The target is a DJ-1/PfpI domain-containing protein from Eubacteriales.

Target sequence: MVYIFHVDGYEDTEMIAPLDMLTRAGIPVTRVGVTGKTITSKMGMTIEADILPEQLDLSDCEMIFLPGGPGTKNYYDKPVIDKAIAYCVAHDCYIAAICAAPSVLAAKGVLEGKNAVCHFSVNDKMAGATVRDELVCVDGKIITGCGAAASIELGLTMVELLRGKEAADRVRHGIGYHG

Starting minibinder: SRFFGKDPADLTPEERREARNERLLMYLRVVLRAELRDAGLSEEDIREAVEAAVAEVRRRLER

The two are predicted to dock like this:
Amino acid sequence: MVYIFHVDGYEDTEMIAPLDMLTRAGIPVTRVGVTGKTITSKMGMTIEADILPEQLDLSDCEMIFLPGGPGTKNYYDKPVIDKAIAYCVAHDCYIAAICAAPSVLAAKGVLEGKNAVCHFSVNDKMAGATVRDELVCVDGKIITGCGAAASIELGLTMVELLRGKEAADRVRHGIGYHG
Amino acid sequence: SRFFGKDPADLTPEERREARNERLLMYLRVVLRAELRDAGLSEEDIREAVEAAVAEVRRRLER
């Protein structure tokens, strides 16, 4: 199971493109409504989360994912985010974040001694990380994407890490990737 | 991580021990930070307490 955390103001492309890649690969996804059951994206689109934080059970977790966007500040003070991160570190699950969301991982001590990428607007908020200049960075169980432009590659990377290269190549071909 | 870009199968026994220690220190940092925040400490006090605790545990692991 992959748990995608949703906050009001999440970046639409950064949430949807990894969700689409995971879904095409047959990887189960649960959407967690961190700021409530109804979530409004950066683009003003409204979705219903699958669960609230009180319903979160990580016993089947393979990965957690934090989409970025202007709503990234809403991750910082949520106990569910601290609980999910601590669980993943203890159980060796993947932790993925994109755009400004890697700075949340840094603030929580996750990126100490890690290579990571982020949106350039949070370059000064990457405590403990070596910030790289690439679309997607994988360092052990920590996966980071630089922004909306990295969203498809991040999703394909998630598929590869969870189901292997052949599964990722099938999804890549199926989405018409020519490049 | 110090082993970024290395195949895990290529790590020496010493390097595997070091990688495990770094995961232990990451776990301590994350959990202690969360617990102290729940206890109502300021972000400054949390940073100082967490850094001191992690440094002490690292010192004992590297002995």
């Amino acid at each position: 199971m992959v748990y995608i955390f949703h906050v009001d103001g999440y970046e639409d492309t950064e949430m949807i493109a990894p969700l689409d890649m995971l879904t095409r690969a047959g990887i189960p996804v649960t959407r967690v409504g961190v700021t409530g059951k109804t979530i409004t994206s950066k683009m003003g689109m409204t979705i219903e989360a699958d669960i609230l934080p009180e319903q979160l059970d990580l016993s089947d977790c393979e990965m957690i994912f934090l989409p970025g966007g202007p709503g990234t500040k809403n991750y910082y003070d949520k106990p569910v985010i601290d609980k999910a991160i601590a669980y993943c570190v203890a159980h060796d699950c993947y932790i993925a974040a994109i755009c400004a969301a890697p700075s949340v991982l840094a603030a929580k001590g996750v990126l100490e001694g890690k290579n990571a990428v982020c949106h350039f607007s949070v370059n000064d908020k990457m405590a403990g990380a070596t910030v790289r200049d690439e679309l997607v960075c994988v360092d052990g169980k920590i996966i980071t994407g630089c922004g909306a432009a990295a969203s498809i590659e991040l999703g394909l990377t998630m598929v590869e890490l969870l189901r292997g290269k052949e599964a990722a190549d099938r999804v890549r071909h199926g989405i018409g990737y020519h490049g | 991580s110090r082993f970024f870009g290395k195949d895990p199968a290529d790590l020496t026994p010493e390097e595997r021990r070091e990688a495990r220690n770094e995961r232990l220190l990451m776990y301590l940092r994350v959990v202690l930070r969360a617990e102290l925040r729940d206890a109502g400490l300021s972000e400054e006090d949390i940073r100082e307490a967490v850094e001191a605790a992690v440094a002490e545990v690292r010192r004992r692991l590297e002995r």

All the structures and effects here come from computation, not from experiment.

In the first round, the binder is altered by F4R+R33Y, and its predicted grip on the target loosens. In the starting design, the binder's F4 sits on a strand, against the target's N115, R132, C137, V138 and D139. Its R33, on the first helix, hydrogen-bonds to the backbone of target A107 and leans on K108. The variant cannot be placed reliably, so we cannot say which contacts suffer. We keep the starting design.

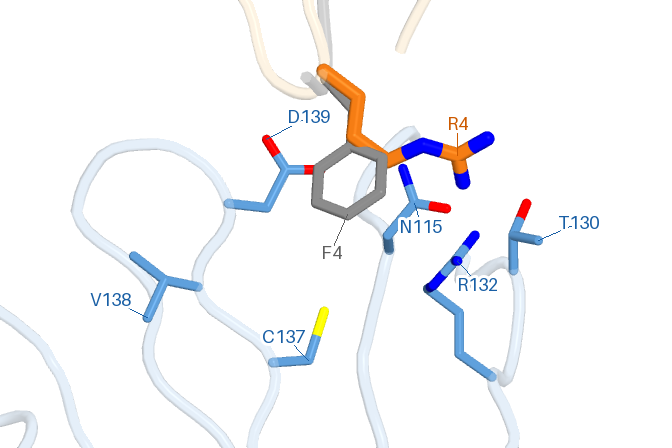
F4R overlaid on the earlier pose near target N115, R132 and C137, with the old side chain gray, the new one orange and target residues blue. Each close-up shows one of several predicted models, with close polar atoms joined by dashes; a bond that most other predictions lack is treated as absent in the text.

Next comes S1N+R37M, which is predicted to associate with the target less readily than the running best. The binder's S1 hydrogen-bonds to target D139 and the backbone of G113, while its R37 bonds to the backbone of target Y76. Methionine cannot donate that bond, which may be part of the cost, although the variant's position is uncertain.

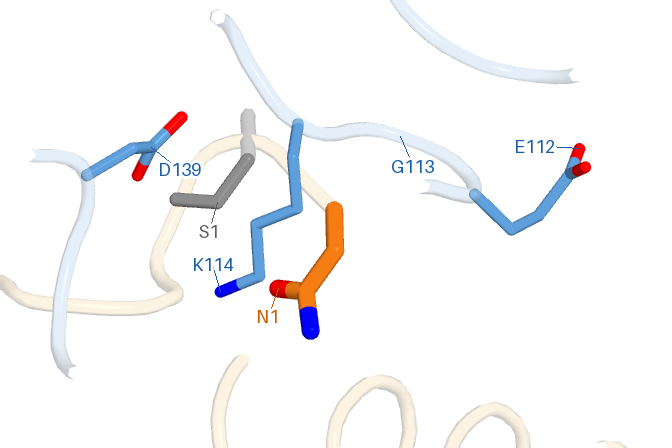
S1N overlaid on the earlier pose, beside target G113, K114 and D139.

Round three tries F4N+R33Y. Between this variant and the running best, the better predicted binder is the running best. Asparagine is small and polar, and probably cannot cover the target surface that the phenylalanine ring does. But there is no dependable model of the complex, and R33Y may share the blame.

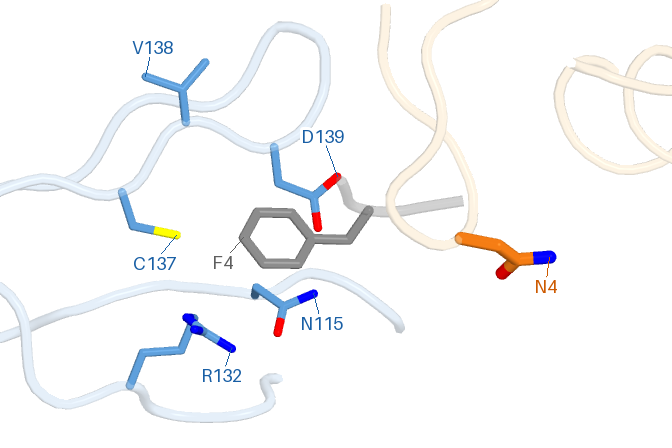
F4N superimposed on the earlier pose, among target N115, R132 and V138.

Carrying S1H+F4L+V30I+R37K, the binder is expected to bind far worse than the running best. Besides replacing the serine and the aromatic ring, this shortens the reach of binder position 37 and enlarges V30, which nestles against target I85, A86 and V110. No clear binding mode emerges, and we cannot separate the four effects.

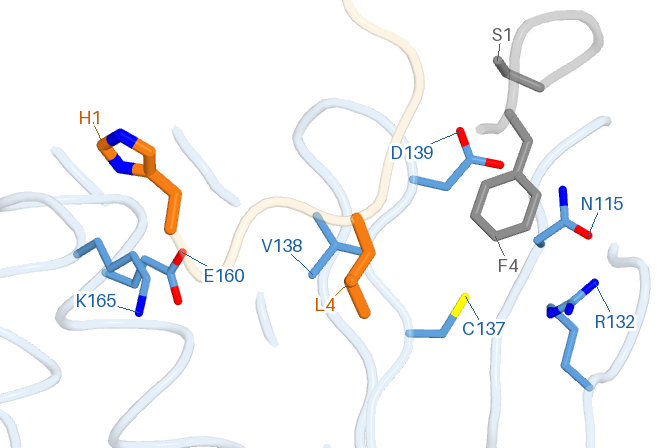
F4L and S1H laid over the earlier pose, with target N115, C137, D139 and E160.

What S1H+V30I does, basically, is reduce predicted binding. Histidine may fit poorly where the binder's serine bonds to target D139, and isoleucine may crowd the valine's hydrophobic patch, though the new contacts are unresolved. The loss is smaller than in the previous round, suggesting that F4L, R37K or both add harm there.

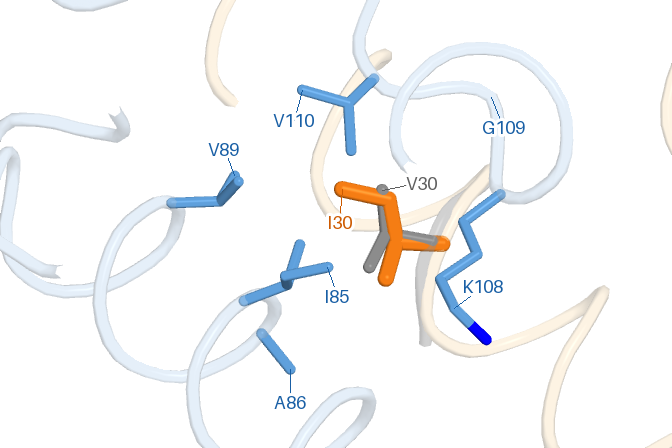
V30I next to target I85, A86 and V110.

Now the binder takes R33Y alone, and its modelled hold weakens. The variant has no trustworthy placement, but a rigid tyrosine may be unable, in this setting, to reproduce the flexible arginine's bond to the backbone of target A107. This substitution could therefore account for some of the loss in rounds one and three.

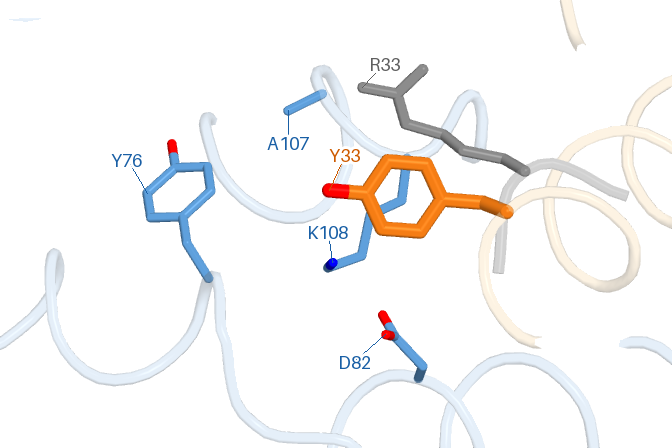
R33Y with target Y76, D82, A107 and K108.

With R23L+M26L+R33Y+A34E, the binder is predicted to associate far less readily than the running best. All four sites lie on its first helix. R23 only grazes target V89 and D92, M26 rests on target V89 and V110, and A34 lies against target D82. A glutamate beside that aspartate could be repelled, but without a settled structure this remains a guess.

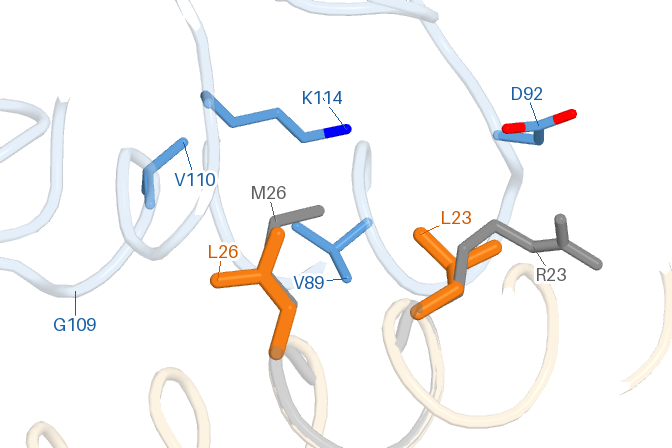
R23L and M26L overlaid on the earlier pose, near target V89, D92 and V110.

Round eight sets K6L+M26L+R33Y+R58W against the running best, and the prediction favors the running best. The binder's K6, in a loop, and R58, on the second helix, have no lasting contact with the target. Branched leucine may fit target V89 and V110 less well than methionine. However, the variant's placement is unclear, and R33Y alone already gives a loss.

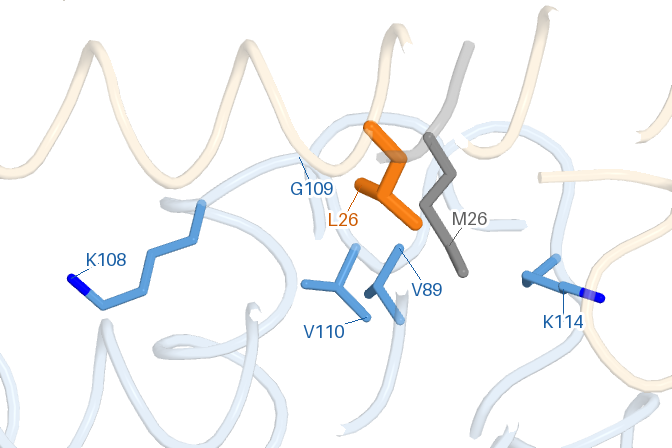
M26L beside target V89, V110 and K114.

Carrying S1Y+F4N, the binder is computed to bind far worse than the running best. A bulky ring replaces the small serine near target G113 and D139, while the ring against target N115 and C137 disappears. Disturbing both sites plausibly unseats the binder's N-terminal segment, though we have no reliable complex to confirm it.

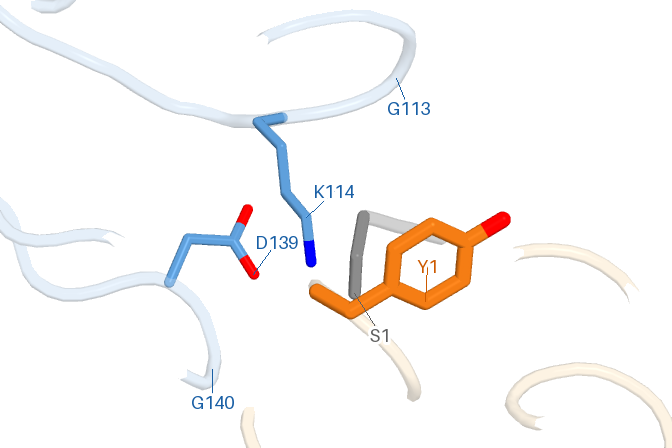
S1Y superimposed on the earlier pose, by target G113, K114 and D139.

Round ten brings F4Y+N21H, and what it does is boost predicted binding. The binder's Y4 keeps a ring against target N115, C137 and D139 and adds a hydrogen bond to E134, whose carboxylate suits a tyrosine hydroxyl. Elsewhere, binder A34 loses touch with target D82. Position 21, on the binder's first helix, has no steady contact before or after, so tyrosine is the likelier cause, although it is not tested alone. Both substitutions go into the new running best.

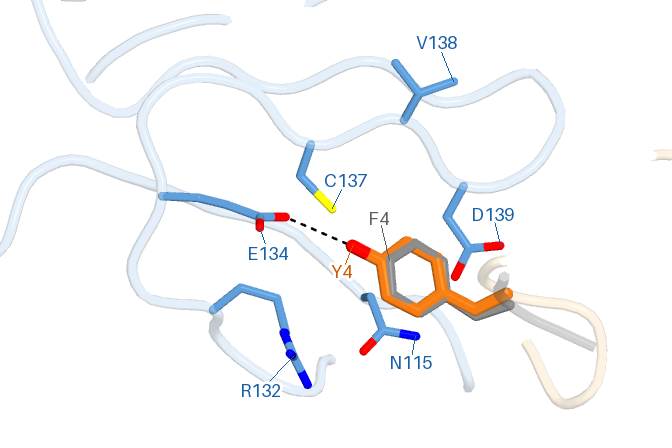
F4Y among target N115, E134, C137 and D139.

This new binder is altered by R33Y, and its predicted grip slackens. The arginine's hydrogen bond to the backbone of target A107 is gone, and the tyrosine merely brushes A107 and K108. Binder A34 regains target D82, but binder V30 loses target V110. The ring seems to offer too little in exchange here, and we leave it behind.

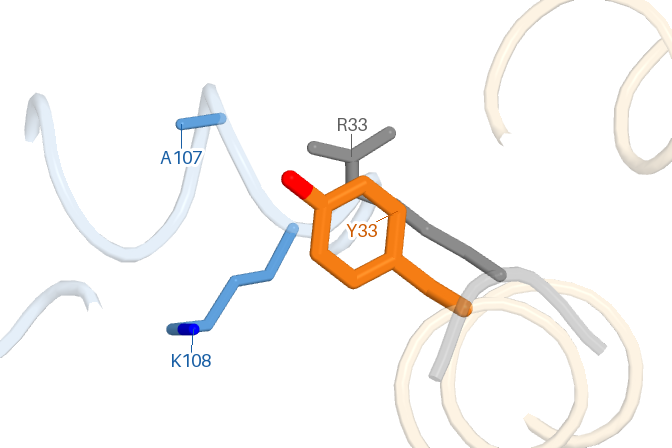
R33Y alongside target A107 and K108.

Next is M26R alone, a variant expected to associate far less readily than the running best. The binder's methionine lies on target V89 and V110, and a charge brought near these hydrophobic residues needs polar partners. Perhaps arginine cannot reach any in this background, but its position is too uncertain to tell.

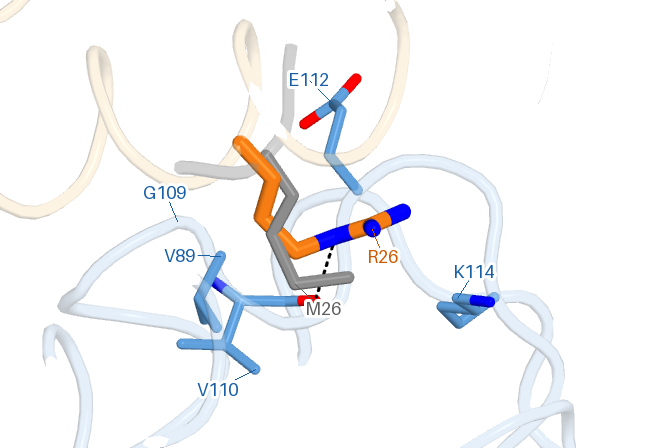
M26R near target V89, V110, E112 and K114.

Round thirteen combines M26R+R33Y+V50T+E51A. Of the two designs, the better predicted binder is the variant, by a wide margin. The binder's R26 lies along target V89, V110 and K114 and hydrogen-bonds to the backbones of V110 and E112. Its hydrocarbon stem apparently stands in for methionine while its tip finds partners, despite the nearby positive charge of K114. Binder Y33 now rests on target K108. Binder S1 also moves, trading its bonds to target G113 and D139 for bonds to E153 and contact with V136.

Remember that M26R and R33Y each weaken predicted binding when made singly on this same design. They may support each other, or V50T and E51A, on the second helix and out of contact, may help indirectly. The contacts do not settle this, and all four are carried forward.

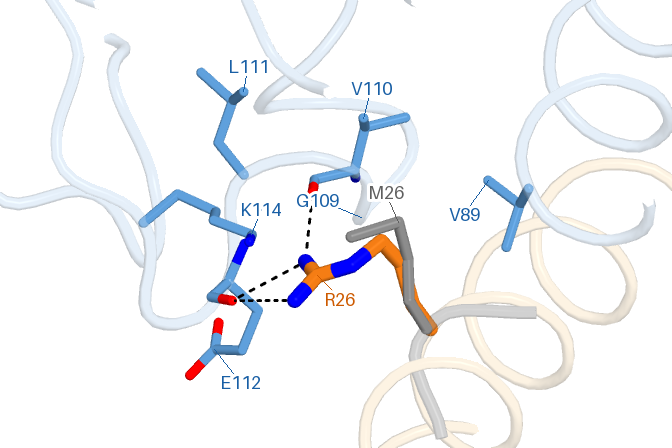
M26R with target V89, V110, L111, E112 and K114.

Carrying D38A as well, the binder is predicted to bind better than the running best. Neither side chain at this first-helix position makes lasting contact with the target, so the effect looks indirect. Alanine favors a helix more than aspartate does, and removing the charge may free the neighboring R37. That arginine leaves target Y76 and a salt bridge with D82 to bond to the backbone of A107. Binder Y33 gains contact with target G109, while binder R26 loses its packing against target V110. We keep D38A.

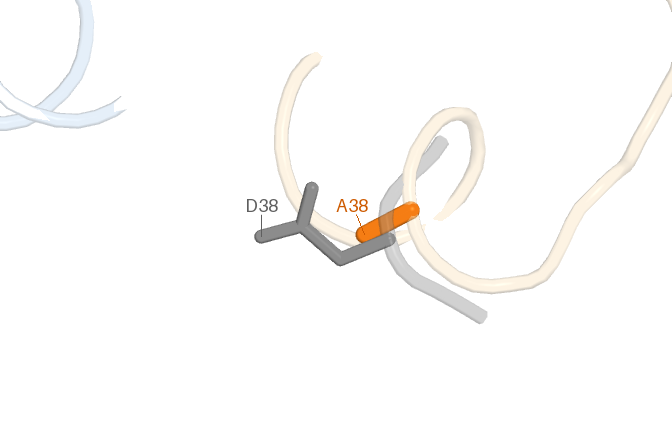
D38A on the binder, with no target residue near enough to be drawn.

Round fifteen tries R29K, and what it does, basically, is sharply reduce predicted binding. The binder's R29, on the first helix, lies against target G109 and E112. Lysine keeps the positive charge, so charge alone seems not to be enough here, and the site may need arginine's longer reach or its broad, flat tip. The variant cannot be positioned with any certainty, so we have no new contacts to check that against. The arginine stays.

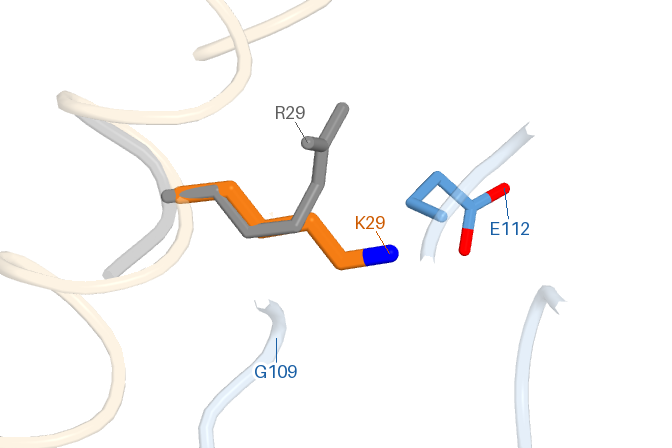
R29K overlaid on the earlier pose, next to target G109 and E112.

The binder is then altered by Y4F+R26M+Y33A+L41F, and its predicted grip becomes far looser than that of the running best. The binder's F4 lacks the tyrosine's hydrogen bond to target E134 and its backbone pairing with V138. Binder M26 still covers target V89 but cannot make the arginine's bonds to V110 and E112. Binder A33 gives up the ring's contacts with target A107, K108 and G109, and loop position 41 stays out of contact. Binder S1 swings back from target E153 to G113 and D139. These losses arrive together, so we cannot rank them, and the variant is dropped.

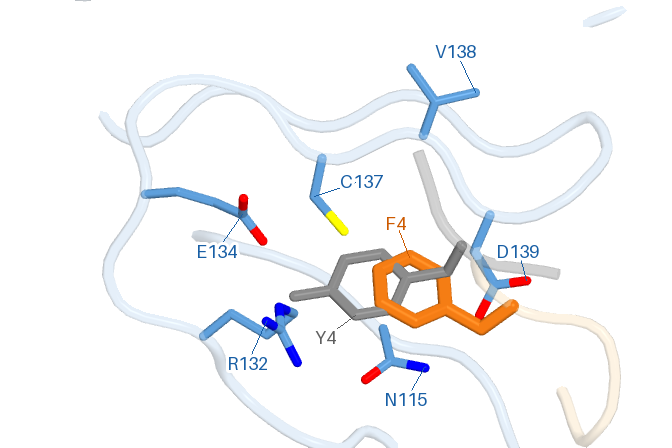
Y4F beside target N115, E134, V138 and D139.

The best design overall is therefore the one from round fourteen. It carries F4Y+N21H+M26R+R33Y+D38A+V50T+E51A, has a confidently modelled interface, and is predicted to bind far better than the start.

Final sequence: SRFYGKDPADLTPEERREARHERLLRYLRVVLYAELRAAGLSEEDIREATAAAVAEVRRRLER

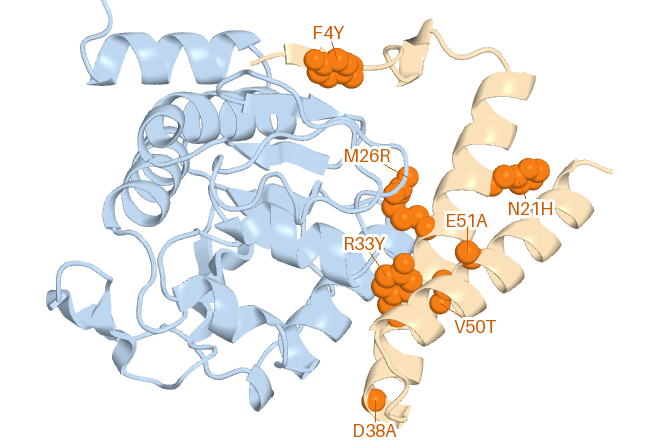
The whole final complex, with the target pale blue, the binder pale orange and the side chains that differ from the start as orange spheres.

So what does this target want? The predictions favor two anchoring regions. One is the binder's N-terminal segment, where R2 and Y4 pair their backbones with the target strand holding V136 and V138, and F3 lies against target V138 and L161. The favored residue at position 1 is a small polar serine, bonding to target E153 and T157. At position 4 it is an aromatic ring with a hydroxyl for target E134.

The other is the binder's first helix, where Y27 and a compact V30 cover the hydrophobic patch around target A86, V89 and V110. Around them, the predictions favor arginines at 26 and 37 that reach the target's backbone, tyrosine at 33 against target K108, and alanine at 38. Arginine is also favored at 29, against target G109 and E112.

The predictions argue against lysine at binder position 29 and, less firmly because other substitutions come along, against enlarging position 1, removing the ring at 4, or placing an acid at 34 beside target D82. They favor binder R26 and Y33 only in combination, as they arrive with T50 and A51, so a substitution that loses alone can still belong in a better design.